Client: The target is a PqqD family protein from Actinomycetes, and the binder is a nanobody.

Target sequence: MTIEQAPVRTVYALEPDVRIRPLPEWAGALVYTPHSPDLHYLNTTAWTVLELCPGRTRDELAEAFVEFVGDTGVEPEQARELLADTVATLRKQHIIAETG

Starting nanobody: QVQLVESGGGLVQAGGSLRLSCAASGRTSSTIILGWFRQAPGKERDIVAAIMVPVGSTYYADSVKGRFTISRDNAKNTVYLQMNSLKPEDTAVYYCNAKTMSEGLDIAEDSWGQGTQVTVSS

The two are predicted to dock like this:
Amino acid sequence: MTIEQAPVRTVYALEPDVRIRPLPEWAGALVYTPHSPDLHYLNTTAWTVLELCPGRTRDELAEAFVEFVGDTGVEPEQARELLADTVATLRKQHIIAETG
Amino acid sequence: QVQLVESGGGLVQAGGSLRLSCAASGRTSSTIILGWFRQAPGKERDIVAAIMVPVGSTYYADSVKGRFTISRDNAKNTVYLQMNSLKPEDTAVYYCNAKTMSEGLDIAEDSWGQGTQVTVSS
């Protein structure tokens, strides 16, 4: 007997009650994390990654980010390293988490 | 570089509507923000509305919420500003703005249109 299971989707989401104030003039954002109370400034890269995160798996996020920066001349491997570092920082700051 | 060309400005009575268009060309795939700013005589240039391009989320200045709508047509690389219920204080030169990720992936670089005049008579 073969047991089939639905695919598990682990996706990124904002942590609870996180508040985002976009700073479009600088392509960045201020983010307040009330449960670890702190105020974070996100530079352009961090904000771009944050906007791409919700609802995406790790692989989907990587594909979206590499495609987004593709016309900048950055190699895909370099983009993935920057993404990984940025995601790690956003998780450490309690801005995003994985669900599922 | 991104080149931006605005159109759609003009003279309109208070309570009226206008639709601004901005056609974007050039290096567009790494554009983070497309938006509209405005500058009234003697005042600083202020943000009006913006789209965060990767997701499509929008931002509006408080003074225009509920009256203005920003939208984008990806097929034409065009961003629009629908301005309803116009007031004399909306009178300004309106500028299209694009912010594009730099080659170093550390900052955004600005491109600006030449501006289009919107005049709202009382």
């Amino acid at each position: 007997m073969t047991i089939e299971q639905a695919p598990v989707r682990t996706v990124y989401a904002l942590e609870p009650d996180v508040r985002i104030r976009p700073l479009p003039e600088w392509a960045g954002a201020l983010v307040y994390t009330p449960h670890s109370p702190d105020l974070h400034y996100l530079n352009t890269t961090a904000w771009t990654v944050l906007e791409l995160c919700p609802g995406r798996t790790r692989d989907e996020l990587a594909e979206a980010f590499v495609e987004f920066v593709g016309d900048t001349g950055v190699e895909p491997e370099q983009a993935r390293e920057l993404l990984a570092d940025t995601v790690a920082t956003l998780r450490k700051q309690h801005i995003i988490a994985e669900t599922g | 570089q991104v080149q931006l060309v605005e159109s759609g400005g003009g003279l309109v009575q208070a309570g009226g509507s206008l639709r601004l268009s901005c056609a974007a060309s050039g290096r567009t795939s790494s554009t983070i923000i497309l938006g509209w700013f405005r500058q009234a005589p003697g005042k600083e240039r202020d943000i009006v509305a913006a789209i965060m391009v990767p997701v499509g989320s929008t931002y509006y200045a408080d003074s225009v919420k509920g009256r203005f709508t920003i939208s984008r047509d990806n097929a034409k690389n065009t961003v629009y500003l629908q301005m309803n219920s116009l007031k004399p204080e909306d009178t300004a030169v309106y500028y299209c703005n694009a912010k594009t990720m730099s080659e170093g992936l550390d900052i955004a670089e600005d491109s600006w249109g030449q501006g289009t005049q919107v005049t709202v008579s009382s």

What does the site look like?

Consultant: It is mostly helical, with nonpolar target residues such as W47, L52, F68 and V69 alongside acidic E51 and D71, plus a loop carrying P24 and E25. Numbering is sequential along each chain, with no antibody scheme. Nothing here comes from an assay: all structures and effects on binding are computed.

Client: Rate T to V at position 31 as a change to the nanobody's binding.

Consultant: Harmful, the predictions say. The binder's T31, in CDR1, only grazes target F68, yet the variant has no reliable pose. Valine trades a hydroxyl for a methyl, but the contacts don't explain why that matters. The starting design remains the template, meaning the best so far, on which each variant is built and judged.

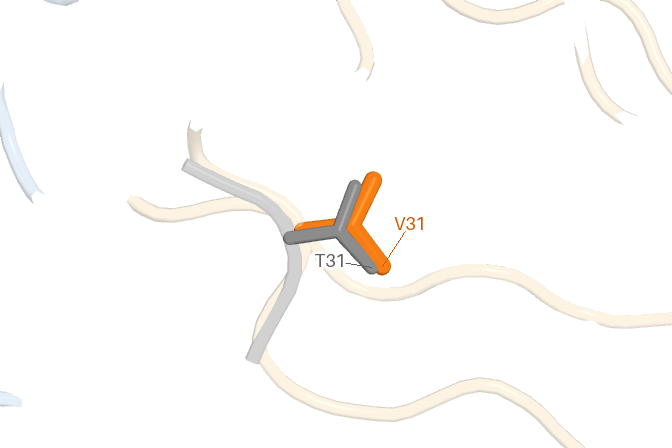
T to V at position 31, with the old side chain gray and the new one orange; target residues, blue in other close-ups, are too distant to appear. Only one of the repeated predictions is pictured each time, with dashes for its possible hydrogen bonds; the discussion ignores those that don't recur across predictions.

Client: With Y to F at position 59 and A to L at 108, is it a weaker or stronger partner?

Consultant: Weaker, as modelled, with no dependable pose. The binder's Y59, in CDR2, rests against target P24, while its A108, in CDR3, skims target A27 and T44. Either the lost hydroxyl or the added bulk could be responsible.

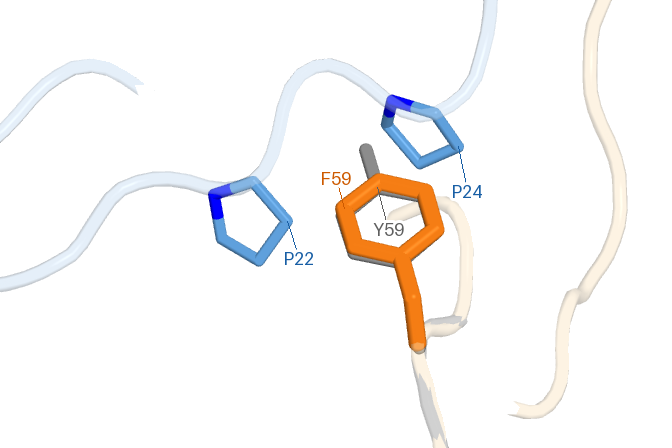
Y to F at position 59, overlaid on the template's pose, with target P22 and P24.

Client: Do L to I at position 105 and I to P at 107 tend to improve or spoil binding?

Consultant: They are predicted to spoil it. The binder's L105, in CDR3, nestles among target V69, T72, V74 and L82, and its backbone hydrogen-bonds to target T45. Binder I107 just brushes target T44. The variant cannot be placed with confidence; isoleucine's different branching may fit poorly, or proline may distort the loop.

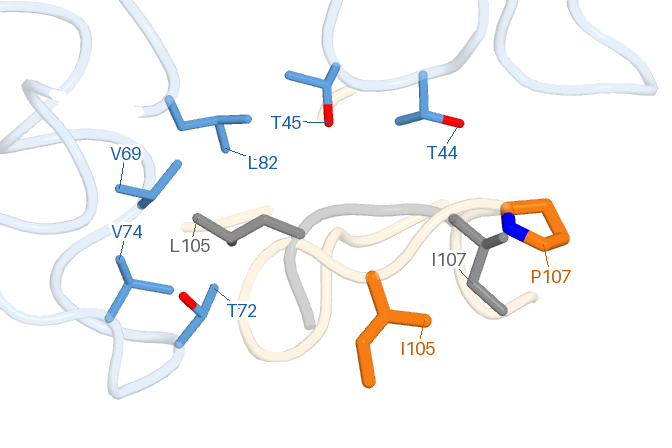
L to I at position 105 and I to P at 107, with target T44, T45, V69, T72, V74 and L82.

Client: Before I order A to N at position 108, does it hurt binding?

Consultant: Yes, predicted binding suffers, and no clear pose emerges. The alanine hardly meets target A27 and T44, so there is little contact to lose. Perhaps a larger, polar side chain is hard to accommodate there.

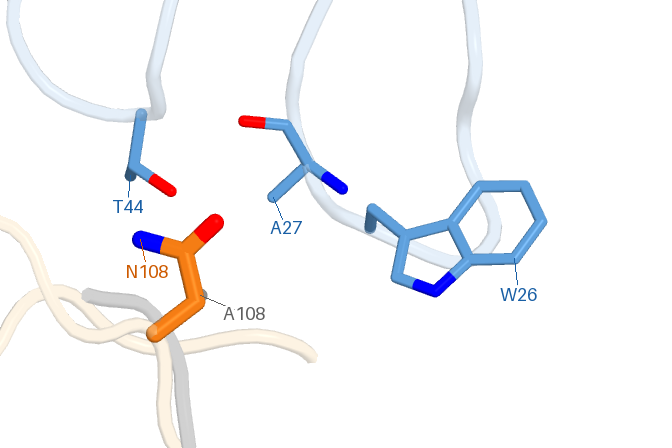
A to N at position 108, overlaid on the template's pose, with target W26, A27 and T44.

Client: Rate R to F at position 27 together with L to F at 105.

Consultant: Most likely harmful, by prediction, and the pose becomes uncertain. The binder's R27, in CDR1, forms a salt bridge with target D71, which phenylalanine cannot do. A rigid ring at 105 may also be too large for the leucine's niche. The pair leaves those effects unseparated.

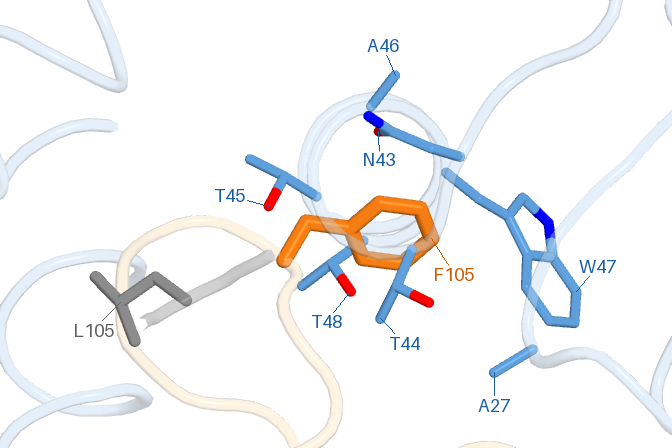
L to F at position 105, overlaid on the template's pose, with target A27 and N43 through T48.

Client: Is the variant with S to G at position 29 and S to D at 57 weaker or stronger?

Consultant: Weaker, it appears from the modelling, with no settled pose. The binder's S29, in CDR1, hydrogen-bonds to target D71, and its S57, in CDR2, to target E51. Glycine removes a hydroxyl donor, and aspartate would put one acid beside another. Either could cost.

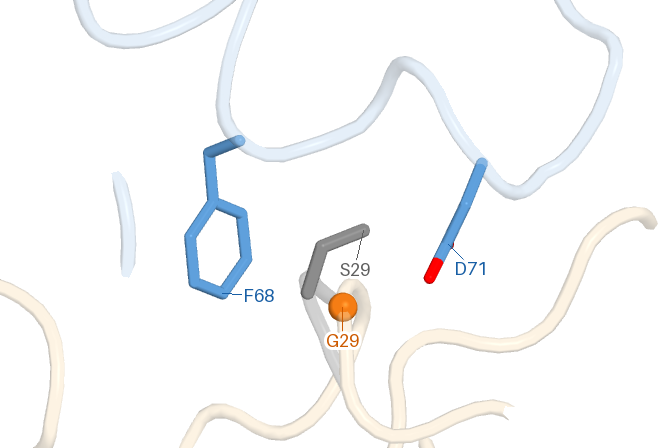
S to G at position 29, overlaid on the template's pose, with target F68 and D71.

Client: Would S to D at position 29 with S to G at 57 improve or spoil binding?

Consultant: Spoil it, according to the prediction, again without a trustworthy pose. Now the aspartate would face target D71, while glycine has no side chain to offer target E51. Both pairings suggest that at least one of these acids needs its serine partner.

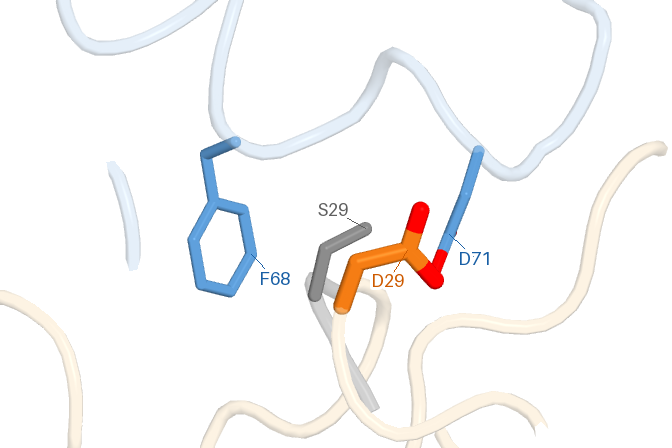
S to D at position 29, overlaid on the template's pose, with target F68 and D71.

Client: Before I list I to Y at position 107 with A to L at 108, do they hurt?

Consultant: Yes, binding is expected to suffer. Both original residues lightly touch target T44, and the alanine also target A27. The variant has no reliable placement. Crowding is plausible, since every variant enlarging position 108 so far fares worse, though tyrosine may contribute.

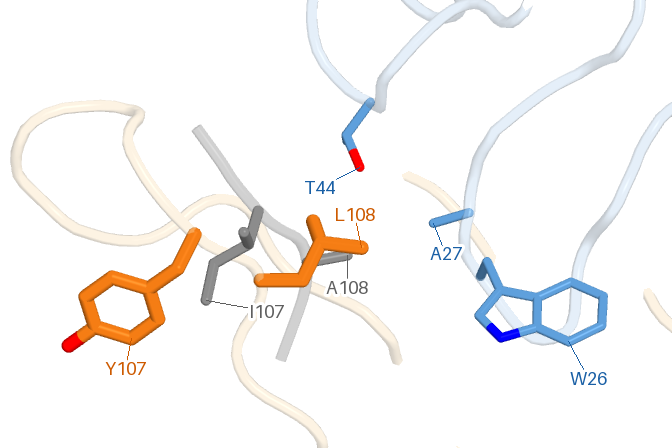
I to Y at position 107 and A to L at 108, with target W26, A27 and T44.

Client: How do you rate T to L at position 31?

Consultant: Harmful, as computed. As with valine, a faint contact with target F68 gives way to an unresolved pose. The loop may prefer a polar residue here, but the contacts offer no explanation.

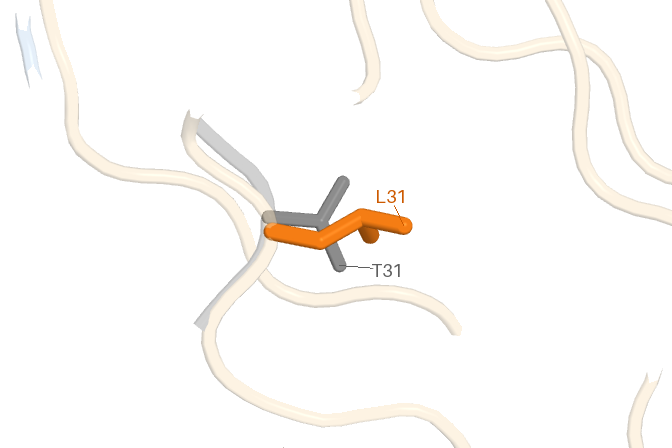
T to L at position 31, with no target residue near enough to be drawn.

Client: Do E to K at position 103 and I to T at 107 make a weaker or stronger partner?

Consultant: Stronger, the prediction suggests, and both enter the template. These CDR3 positions stay peripheral, 103 by target T72 and V74, and 107 by target T44. Elsewhere, binder P54 gains contact with target E51 and binder M101 with target T45, while binder K99 loses its hydrogen bond to the backbone of target E25. Lysine may suit this acidic site better than glutamate, but neither replacement can be credited alone.

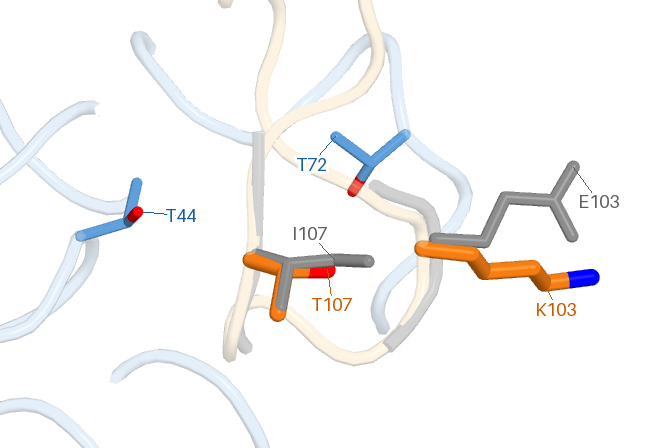
E to K at position 103 and I to T at 107, with target T44 and T72.

Client: Tell me whether Y to P at position 59 with S to R at 102 improves or spoils binding.

Consultant: It spoils predicted binding badly, leaving no credible pose. Proline removes the ring lying against target P24 and may disturb the binder's backbone. The binder's S102, in CDR3, only skirts target T72, and a long arginine might not fit there.

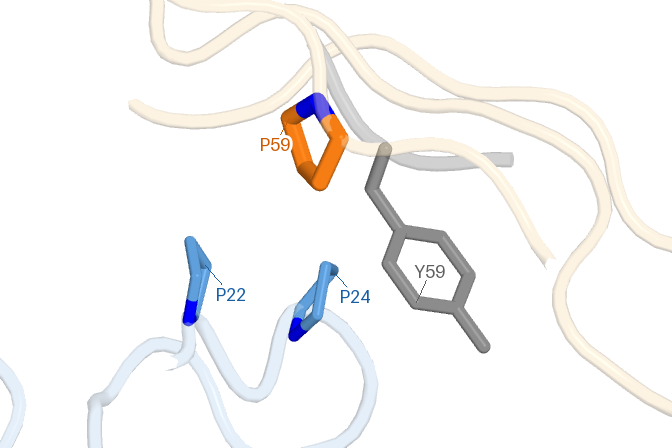
Y to P at position 59, with target P22 and P24.

Client: Before R to S at position 27 and D to N at 106 go on the order sheet, do they hurt?

Consultant: Yes, modelled binding suffers greatly, and the pose is undetermined. Binder R27 leans on target D71, so serine gives up reach and a complementary charge. Binder D106 only grazes target N43, T44 and T45, though its charge might help organize CDR3. Either loss could dominate.

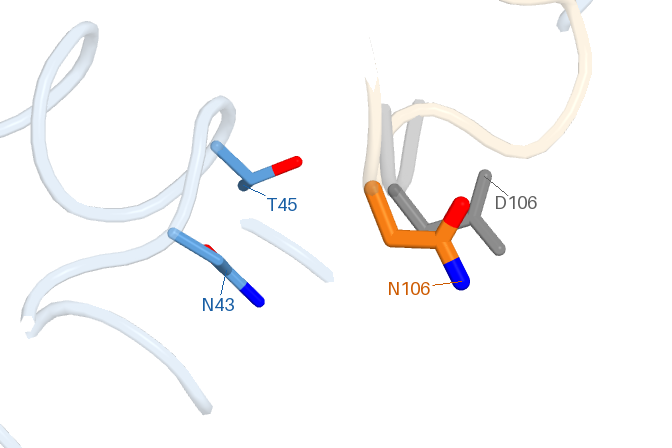
D to N at position 106, with target N43 and T45.

Client: Rate T to V at position 107.

Consultant: Neutral, most likely, on the predictions, so the template keeps threonine. Both side chains just brush target T44. Binder R27 gains a hydrogen bond to the backbone of target D71, while binder P54 and M101 lose some packing. The hydroxyl at 107 seems dispensable.

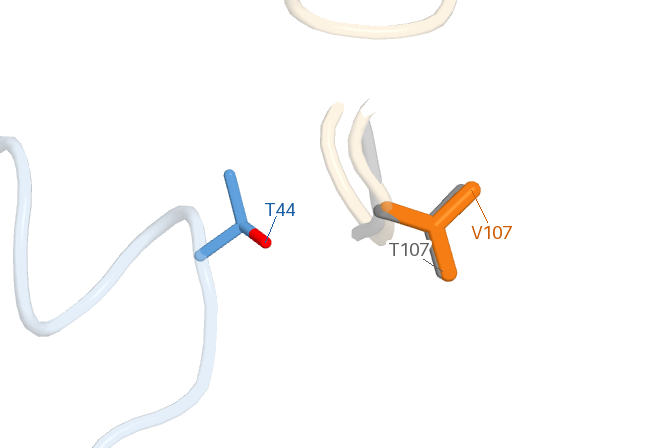
T to V at position 107, with target T44.

Client: Is the variant with I to H at position 32 weaker or stronger?

Consultant: Weaker, by prediction, with no convincing pose. The binder's I32, in CDR1, sits against target T44 and F68. A flat, more polar histidine probably substitutes poorly in that packing.

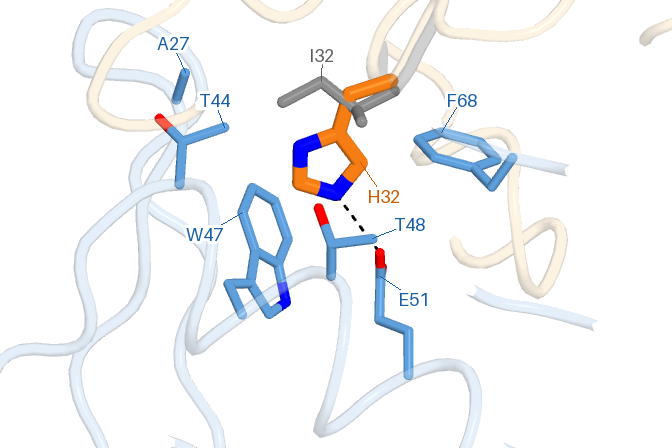
I to H at position 32, with target A27, T44, W47, T48, E51 and F68.

Client: Does P to I at position 54 tend to improve or spoil binding?

Consultant: It improves predicted binding greatly and joins the template. Proline, in CDR2, contacts target E51, L52 and F68; isoleucine keeps those and reaches target T48 too. Binder S29 gains a hydrogen bond to the backbone of target F68, and binder M101 shifts from target T45 and F68 to T72. The larger nonpolar side chain probably fills the space between the helices better, and removing proline may relax the loop.

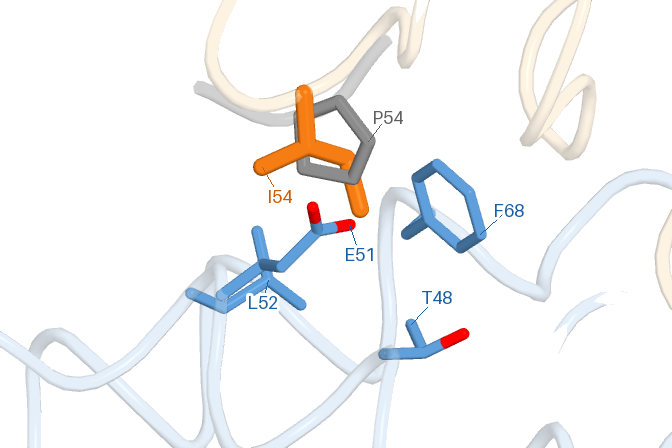
P to I at position 54, with target T48, E51, L52 and F68.

Client: Before I order T to G at position 28 with I to V at 33, does binding suffer?

Consultant: No, the pair is predicted to help, and both carry into the template. Position 28 loses its backbone hydrogen bond to target D71, and valine keeps target P24 and W47 but lets go of A27. Binder A50 now meets target P24, and binder I32 trades target F68 for T48. At target D71, binder R27 loses contact, and binder S29 exchanges one hydrogen bond for another to the backbone. Smaller residues may let CDR1 settle differently, though their separate effects are unknown.

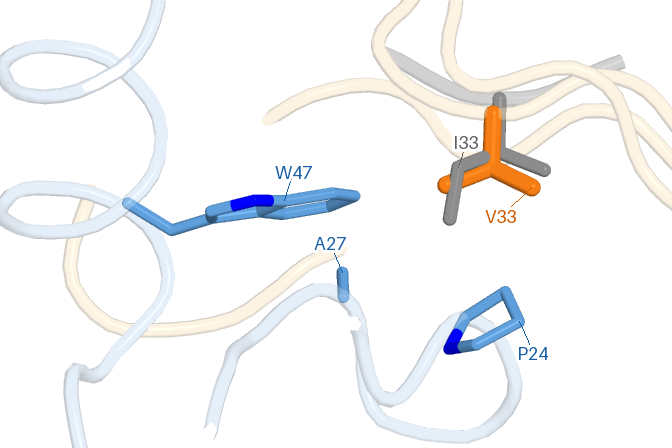
I to V at position 33, with target P24, A27 and W47.

Client: Rate S to R at position 30.

Consultant: Harmful, as modelled, so serine stays. The binder's S30, in CDR1, hydrogen-bonds to target D71 and, backbone to backbone, to target F68. Arginine instead forms a salt bridge with target D71 and lies against target F68, V69 and T72. Neighboring binder S29 also loses its backbone-mediated bonds to target F68 and D71, though it gains another bond to D71. The new contacts apparently don't repay the disrupted network.

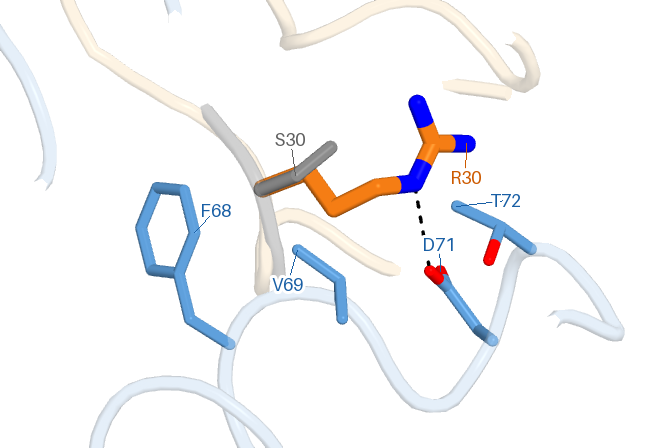
S to R at position 30, with target F68, V69, D71 and T72.

Client: Which design comes out best overall?

Consultant: The current template, with T to G at position 28, I to V at 33, P to I at 54, E to K at 103 and I to T at 107. It is predicted to be far better than the start, with a confidently modelled interface.

Final sequence: QVQLVESGGGLVQAGGSLRLSCAASGRGSSTIVLGWFRQAPGKERDIVAAIMVIVGSTYYADSVKGRFTISRDNAKNTVYLQMNSLKPEDTAVYYCNAKTMSKGLDTAEDSWGQGTQVTVSS

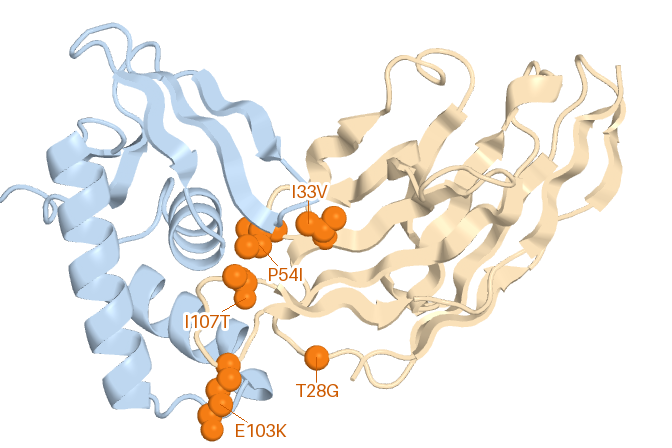
The whole final complex, target pale blue and binder pale orange, with side chains that differ from the start as orange spheres.

Client: What does this target want from a binder?

Consultant: The predictions favor aliphatic side chains against its helices. The clearest case is binder I54, on target T48, E51, L52 and F68. Binder I32 and M101 add packing, and binder L105 lies among target F65, V69, T72, V74 and L82 while its backbone bonds to target T45. The binder's V33, F37, I47, A50, M52, Y59 and K99 cover the target's P24 and E25 loop, although most are never varied here.

They also favor small hydrogen-bonding residues at binder positions 29 and 30, facing target D71 and the backbone of F68, along with threonine at 31 and alanine at 108. Position 107 takes threonine or valine. Binder G28 with V33, and K103 with T107, are supported as pairs.

They disfavor arginine at binder position 30, valine or leucine at 31, histidine at 32 and asparagine at 108. Less certainly, because the evidence comes from paired replacements, they argue against acids facing target E51 or D71, new prolines at 59 or 107, and replacing the binder's L105.